# Fitting a helical minibinder to a bacterial lumazine-binding protein

This site on a bacterial lumazine-binding protein mixes greasy side chains with hydroxyl groups, exposed backbone and positive charges. A binder must cover the nonpolar surface while giving the polar groups partners to replace the water it displaces. All structures here were computed, and every statement about binding is a prediction drawn from those models, with nothing measured.

Target sequence: MQALVTLAQSYFDAAYEMDADRFALLFHPVSSVSSAVRAGEDLKVSVTPIETWLAAVRNMKAPKQLGLARHDELLSIDVAKDLALVKLTLQIPPRCFTDLLSCVKVDGTWKIVQKVTLSSTLPIPLSQT

Starting minibinder: SLEELRRILEIADKLAIRLEKAVDKDPEEVKRILEEAKKYGEEVLDLVYYIWAISGGYSKKEWKLVKKLYKEVR

Predicted structure:
């Protein structure tokens, strides 16, 4: 349980900094990112191999560099022996991302073997930080 | 100001949504979107690219196209 909370915190930090090397430590090499992106009335679902996604992350400007607020939320951790499902949200205004991270404990270390993600738009309050 | 940041992020998100719709079928629209973002300034262009990129789930060809055009426009 504590190791998975630490994994989630490391995941939040890596996303805020767009730190591909930190992400790479969390993902198993066989993993991939499945995302749903709205295309008109249709929801387009596609899959990116983790190495392709990491290469893209490496070249992006970070939310931290842009001074964007963060609102990270760990929603649940379900553990069954060496399997776990981590559900979380993170807010990078104007988007909210809901991520389902399927994790396996390999040689004493938790690794993400699949990320499924969906984004939505959030309004940014005028009167609050 | 928070009001100005909100406006910039809303503009950037609308352009990122257009980019998401265009990237697999209309490279000229991708270029137009990024050029439109640049008219608001480099910060808005960076936000459009960032919002688009963080969603993930694009092919290698799509990533290469958008990255190339982003660098050219920026």

Each variant was built on, and compared with, the best design so far.

## R6I and G57Q

R6I with G57Q improved predicted binding, and both were carried forward. In the binder's first helix, Ile6 kept arginine's contact with target Leu126 and added Ile124, a suitably nonpolar partner. In the binder's loop, Gln57 traded glycine's backbone hydrogen bond to target Ser35 for packing against Val37 and a hydrogen bond to Ser119. Binder Tyr58 gained contact with target Thr48, while binder Ser55 lost its hydrogen bond to target Arg95.

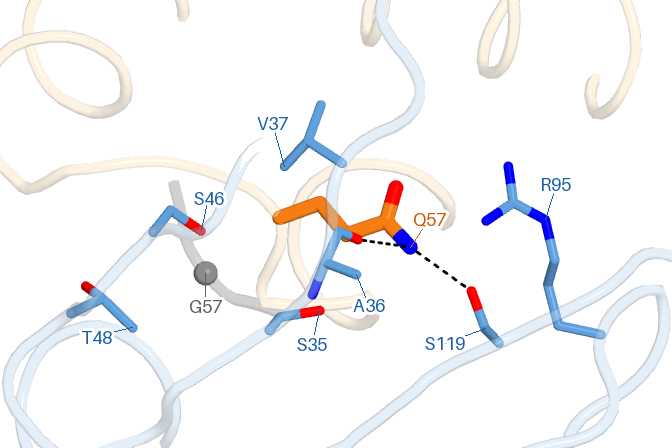
G57Q, with the old residue gray, the new one orange and target residues, including Ser35, Val37 and Ser119, blue. Here and below, any dashes link polar atoms that lie close in one sampled model; the description keeps to bonds found in a majority of the models.

## L2G, E20R and Y58W

Together, L2G, E20R and Y58W were expected to reduce affinity greatly. No reliable complex emerged. Binder Glu20 had formed a salt bridge with target Arg95, which an arginine might repel. Tryptophan also enlarged binder Tyr58, which had rested on target Thr48, so the cause remained ambiguous.

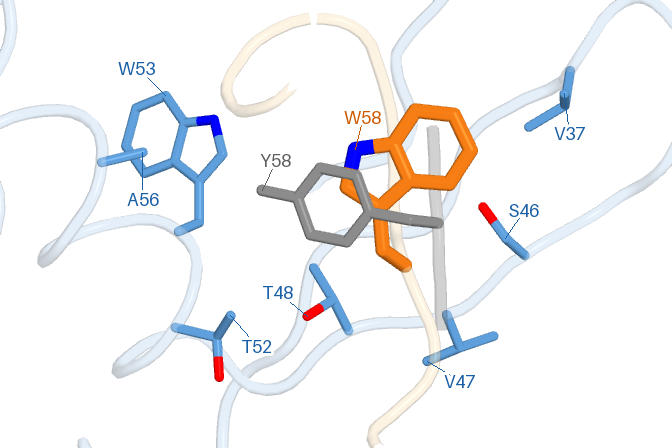
Y58W, overlaid on the earlier design's pose, near target Ser46 and Thr48.

## I54V

I54V alone sharply reduced predicted binding. Ile54, in the binder's third helix, had nestled among target Met18, Trp53, Ala56, Val57 and Met60. Valine is one carbon smaller and may have underfilled this hydrophobic pocket in this design, though its placement was too uncertain to tell.

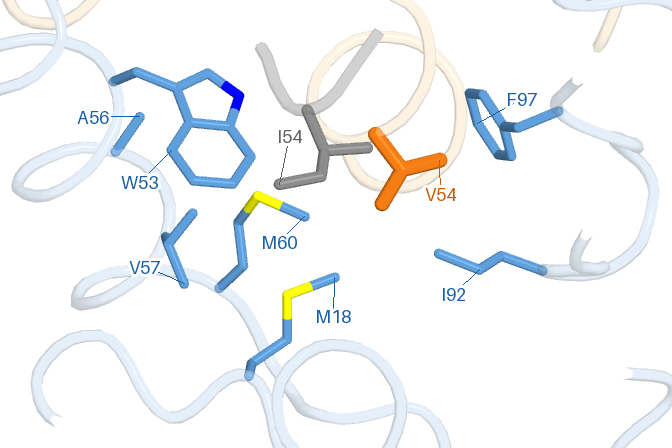
I54V among target Met18, Trp53, Val57 and Met60.

## L2T, E20K and I54T

Predicted binding fell steeply with L2T, E20K and I54T. The model could not place this binder reliably. Plausibly, Lys20 opposed target Arg95, or Thr54 brought an unpartnered hydroxyl into the greasy pocket.

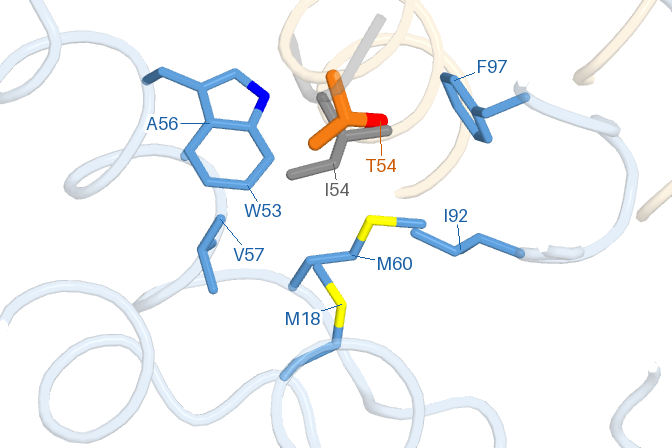
I54T, overlaid on the earlier design's pose, near target Met18, Trp53 and Met60.

## E20T, Y50T and Q57Y

The combination of E20T, Y50T and Q57Y was expected to reduce affinity substantially. Binder Thr20 touched target Val37 but gave up the Arg95 salt bridge, and binder Thr50 kept target Met60 while losing Asn59. Binder Tyr57 spread across target Val37, Lys44, Val45 and Ser46, yet the Ser119 hydrogen bond disappeared, as did binder Asp24's salt bridge to target Lys44. The added packing apparently did not repay these losses.

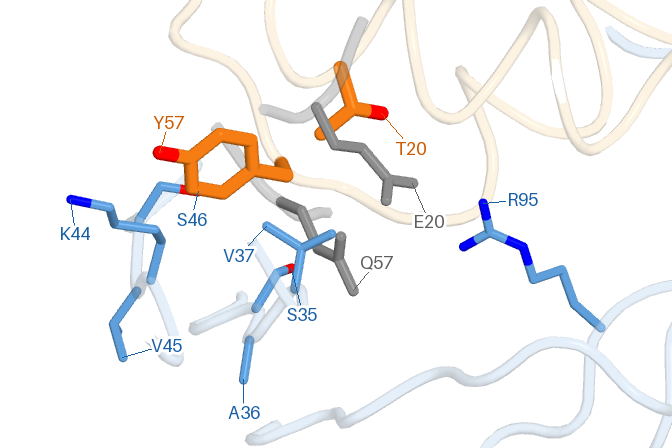
Q57Y and E20T near target Val37, Lys44, Ser46 and Arg95.

## E3D, S55T and E62M

With E3D, S55T and E62M, predicted binding was greatly reduced. Binder Thr55 made a backbone hydrogen bond to target Ser35, where serine had only grazed the surface. However, Asp3 drifted out of contact, and neutral Met62, in the binder's fourth helix, lost glutamate's salt bridge to target Lys44, a possible source of the decline.

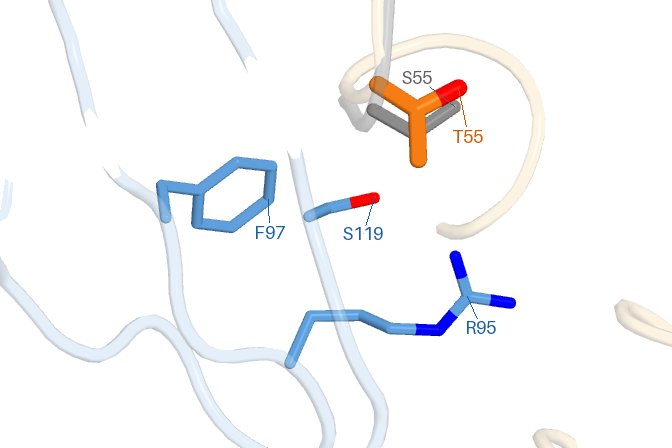
S55T beside target Arg95, Phe97 and Ser119.

## L9F and D24R

Pairing L9F with D24R strongly reduced predicted binding and left the docking uncertain. Binder Leu9 had lain against target Pro94, where phenylalanine might be too bulky. Binder Arg24 put a positive charge where aspartate had paired with target Lys44.

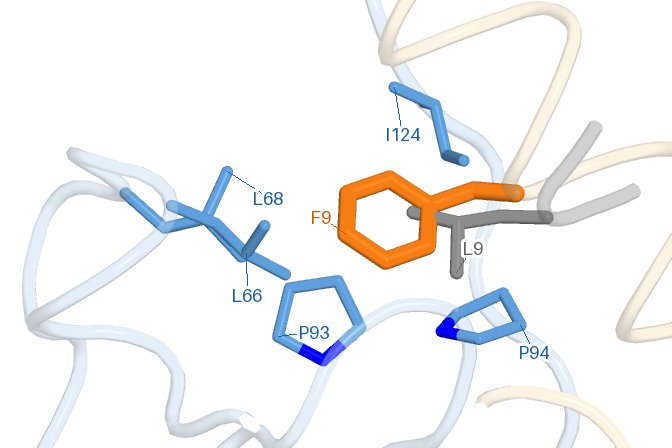
L9F near target Pro93, Pro94 and Ile124.

## E10V, A16V and Y58H

A large drop in predicted binding followed E10V, A16V and Y58H. Binder Glu10 and Ala16 had only brushed the target, whereas Tyr58 had packed against target Thr48 and hydrogen-bonded through backbone to Ser46. Histidine offers less nonpolar surface, but without a trustworthy complex the loss could not be traced.

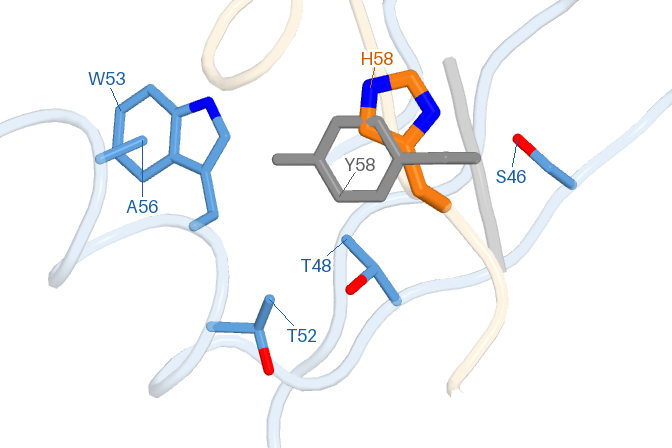
Y58H, overlaid on the earlier design's pose, near target Ser46 and Thr48.

## R7N, Y50M and I54A

R7N, Y50M and I54A were expected to reduce affinity severely. No dependable arrangement was found. Binder Arg7 had made no lasting contact, so the likelier causes were removing the Tyr50 ring from target Asn59 and Met60, or leaving only alanine's methyl in the pocket.

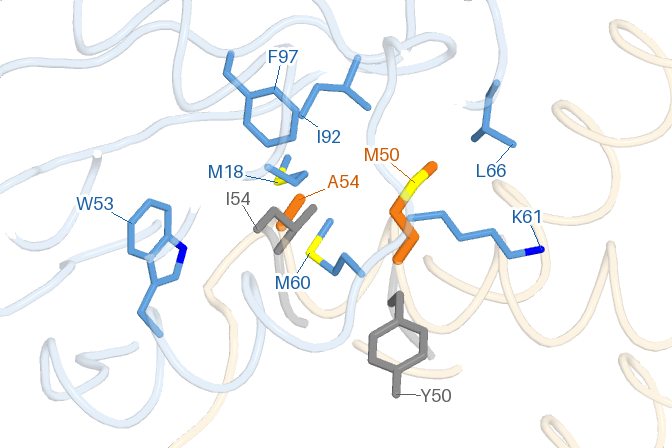
I54A and Y50M near target Met18, Trp53 and Met60.

## E3Q, I54N and E62L

Predicted binding was far weaker with E3Q, I54N and E62L, and the binder's position was unresolved. Asn54 offered a polar amide to a hydrophobic pocket, while Leu62 removed a charged partner of target Lys44. Either could have been costly.

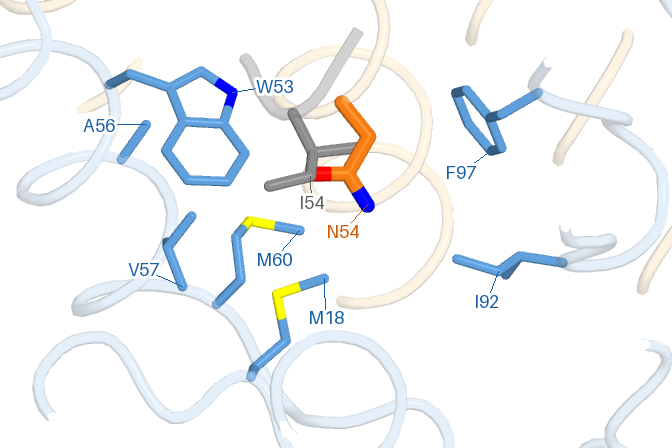
I54N among target Met18, Trp53, Val57 and Met60.

## Q57G

Reverting the loop with Q57G reduced predicted binding. Binder Gly57 made backbone hydrogen bonds to target Ser35 and Ser46, and binder Ser55 regained target Arg95. Glutamine's contacts with target Val37 and Ser119 vanished, along with binder Tyr58's packing against target Thr48. In this background, the glutamine appeared to be worth more.

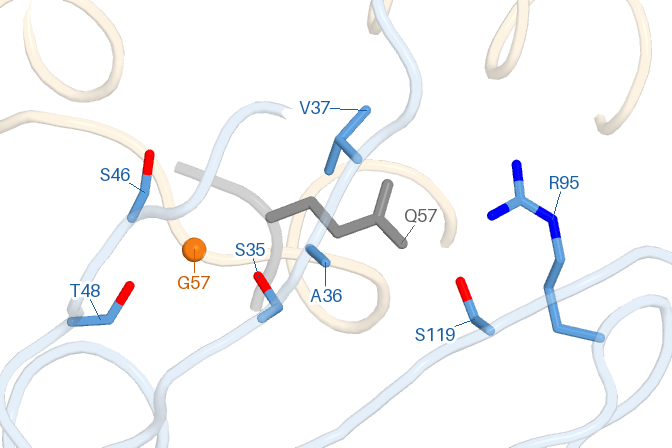
Q57G near target Ser35, Val37, Ser46 and Ser119.

## E10D, A53F and E62I

Introducing E10D, A53F and E62I reduced predicted binding heavily, yielding no credible complex. Binder Ala53 had skimmed target Trp53 and Ala56, perhaps leaving no room for a phenyl ring. Binder Ile62 also could not form the salt bridge to target Lys44.

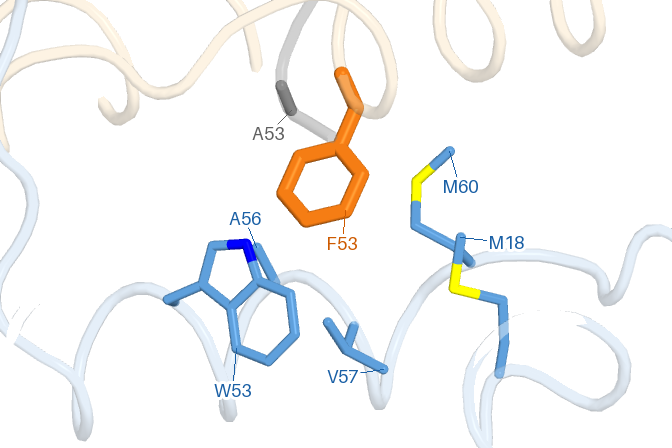
A53F beside target Trp53 and Ala56.

## E3D

On its own, E3D left predicted binding essentially unchanged and was not kept. Binder Glu3 had only grazed target Leu126 and Gln128, and the shorter aspartate made no persistent contact. This pointed to S55T, E62M or their combination as the trouble in the earlier variant containing E3D.

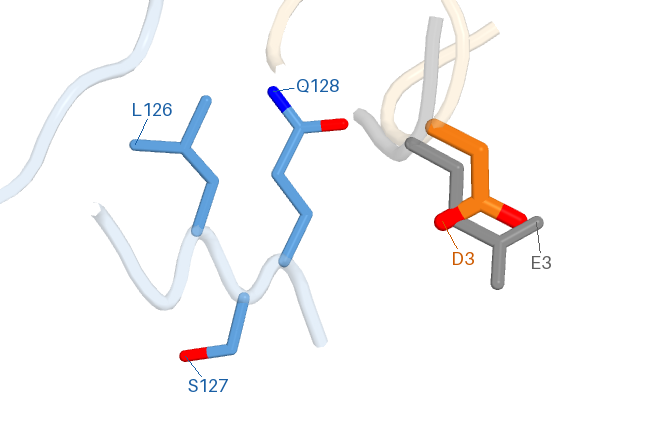
E3D near target Leu126 and Gln128.

## E3L and I51L

E3L with I51L was expected to reduce affinity drastically. The modeled complex was unreliable. Position 3 was peripheral, but Ile51, in the binder's third helix, had pressed against target Pro94 and Arg95. Leucine branches farther from the backbone and may have fitted poorly there.

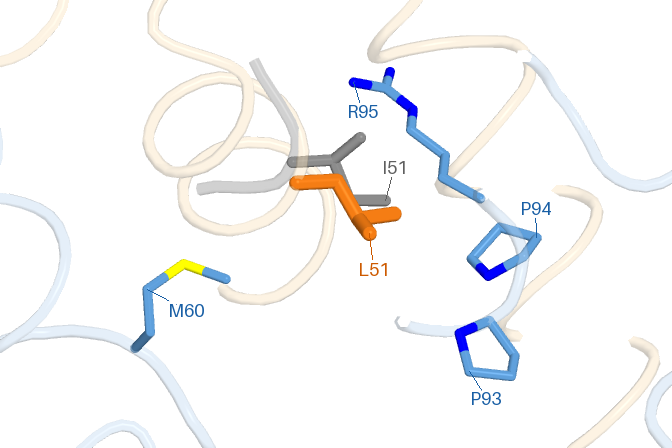
I51L beside target Pro94 and Arg95.

## E10K and Q57G

Predicted binding was reduced by E10K with Q57G. Binder Lys10 made only glancing contact with target Ile124. Gly57 again recovered the backbone bond to target Ser35 while surrendering Val37 and Ser119. The result resembled Q57G alone, suggesting little effect from the charge reversal.

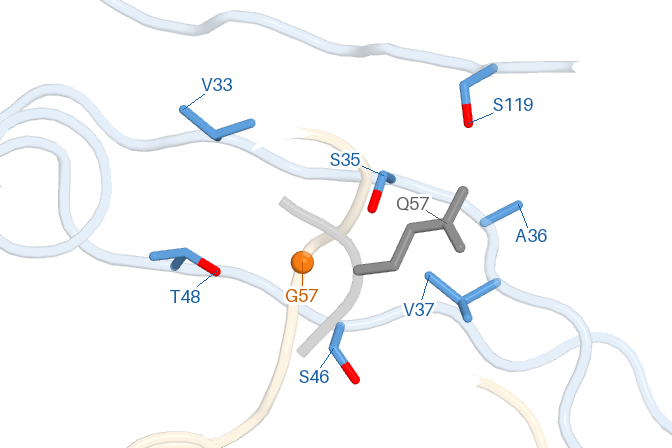
Q57G near target Ser35, Val37 and Ser119.

## I51T

I51T greatly improved predicted binding and was carried forward. Threonine kept isoleucine's contacts with target Pro94 and Arg95. Elsewhere, binder Leu9 reached target Pro93, binder Ala53 settled against target Ala56, and binder Glu20 gained a backbone hydrogen bond with target Lys44. Threonine branches next to the backbone like isoleucine but is smaller and more polar, which may have let the helices seat better.

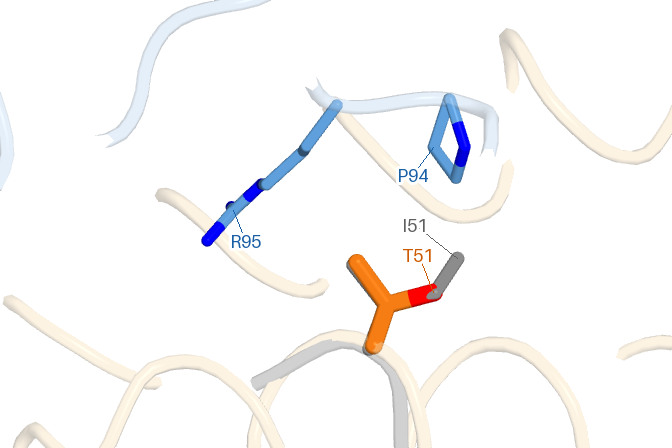
I51T beside target Pro94 and Arg95.

## I6R, I54V and Q57G

Combining I6R, I54V and Q57G improved predicted binding, and all three were kept. Binder Arg6 lay against target Leu126 in place of Ile124, and binder Leu2 gained target Leu126 and Gln128. Val54 held target Met18, Val57, Met60 and Ile92, losing packing with Trp53 and Phe97 but retaining the backbone bond to Trp53. Gly57 gave up target Val37 and bonded through backbone to Ser35 and Thr48, as neighboring binder Gly56 had done before. Binder Ser55 regained target Arg95.

I54V and Q57G had each reduced predicted binding alone, before Thr51 was present. An altered fit around Thr51 may have changed their effects, but no variant separated the contributions.

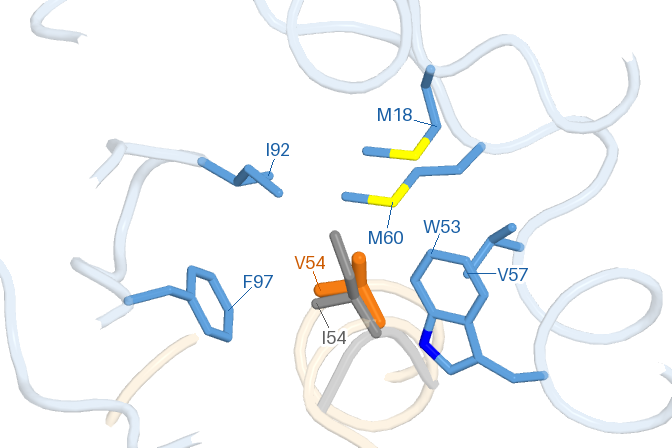
I54V among target Met18, Val57, Met60 and Ile92.

## The resulting design

That variant was the overall best, with a confidently modeled interface and predicted binding far above the start. After the reversions, it differed from the starting binder only by I51T and I54V.

Final sequence: SLEELRRILEIADKLAIRLEKAVDKDPEEVKRILEEAKKYGEEVLDLVYYTWAVSGGYSKKEWKLVKKLYKEVR

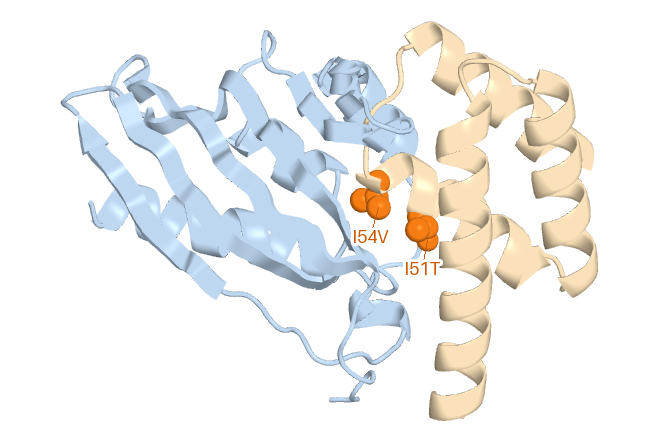
The final complex, with the target pale blue, the binder pale orange and the changed side chains as orange spheres.

## What this target wants

The predictions favored a small, branched threonine at binder position 51 against target Pro94 and Arg95, and a branched hydrophobe at 54 in the pocket of target Met18, Val57, Met60 and Ile92. Valine served there only alongside Thr51, Arg6 and Gly57. Binder position 57 likewise depended on context, with glutamine preferred earlier and glycine present in the best design.

Around this core, the favored design paired binder Asp13 and Glu20 with target Arg95, and binder Asp24 with target Lys44, while binder Ser55 hydrogen-bonded to target Arg95. Binder Leu2, Leu5 and Leu9 covered nonpolar target loops, and aromatic Tyr50, Tyr58 and Trp63 supplied further packing.

The models argued against positive charges at binder positions 20 and 24, polar or tiny residues at 54, extra bulk at 9 and 53, leucine at 51, and nonpolar replacements for Glu62. These warnings came from combined mutations, so each remained tentative.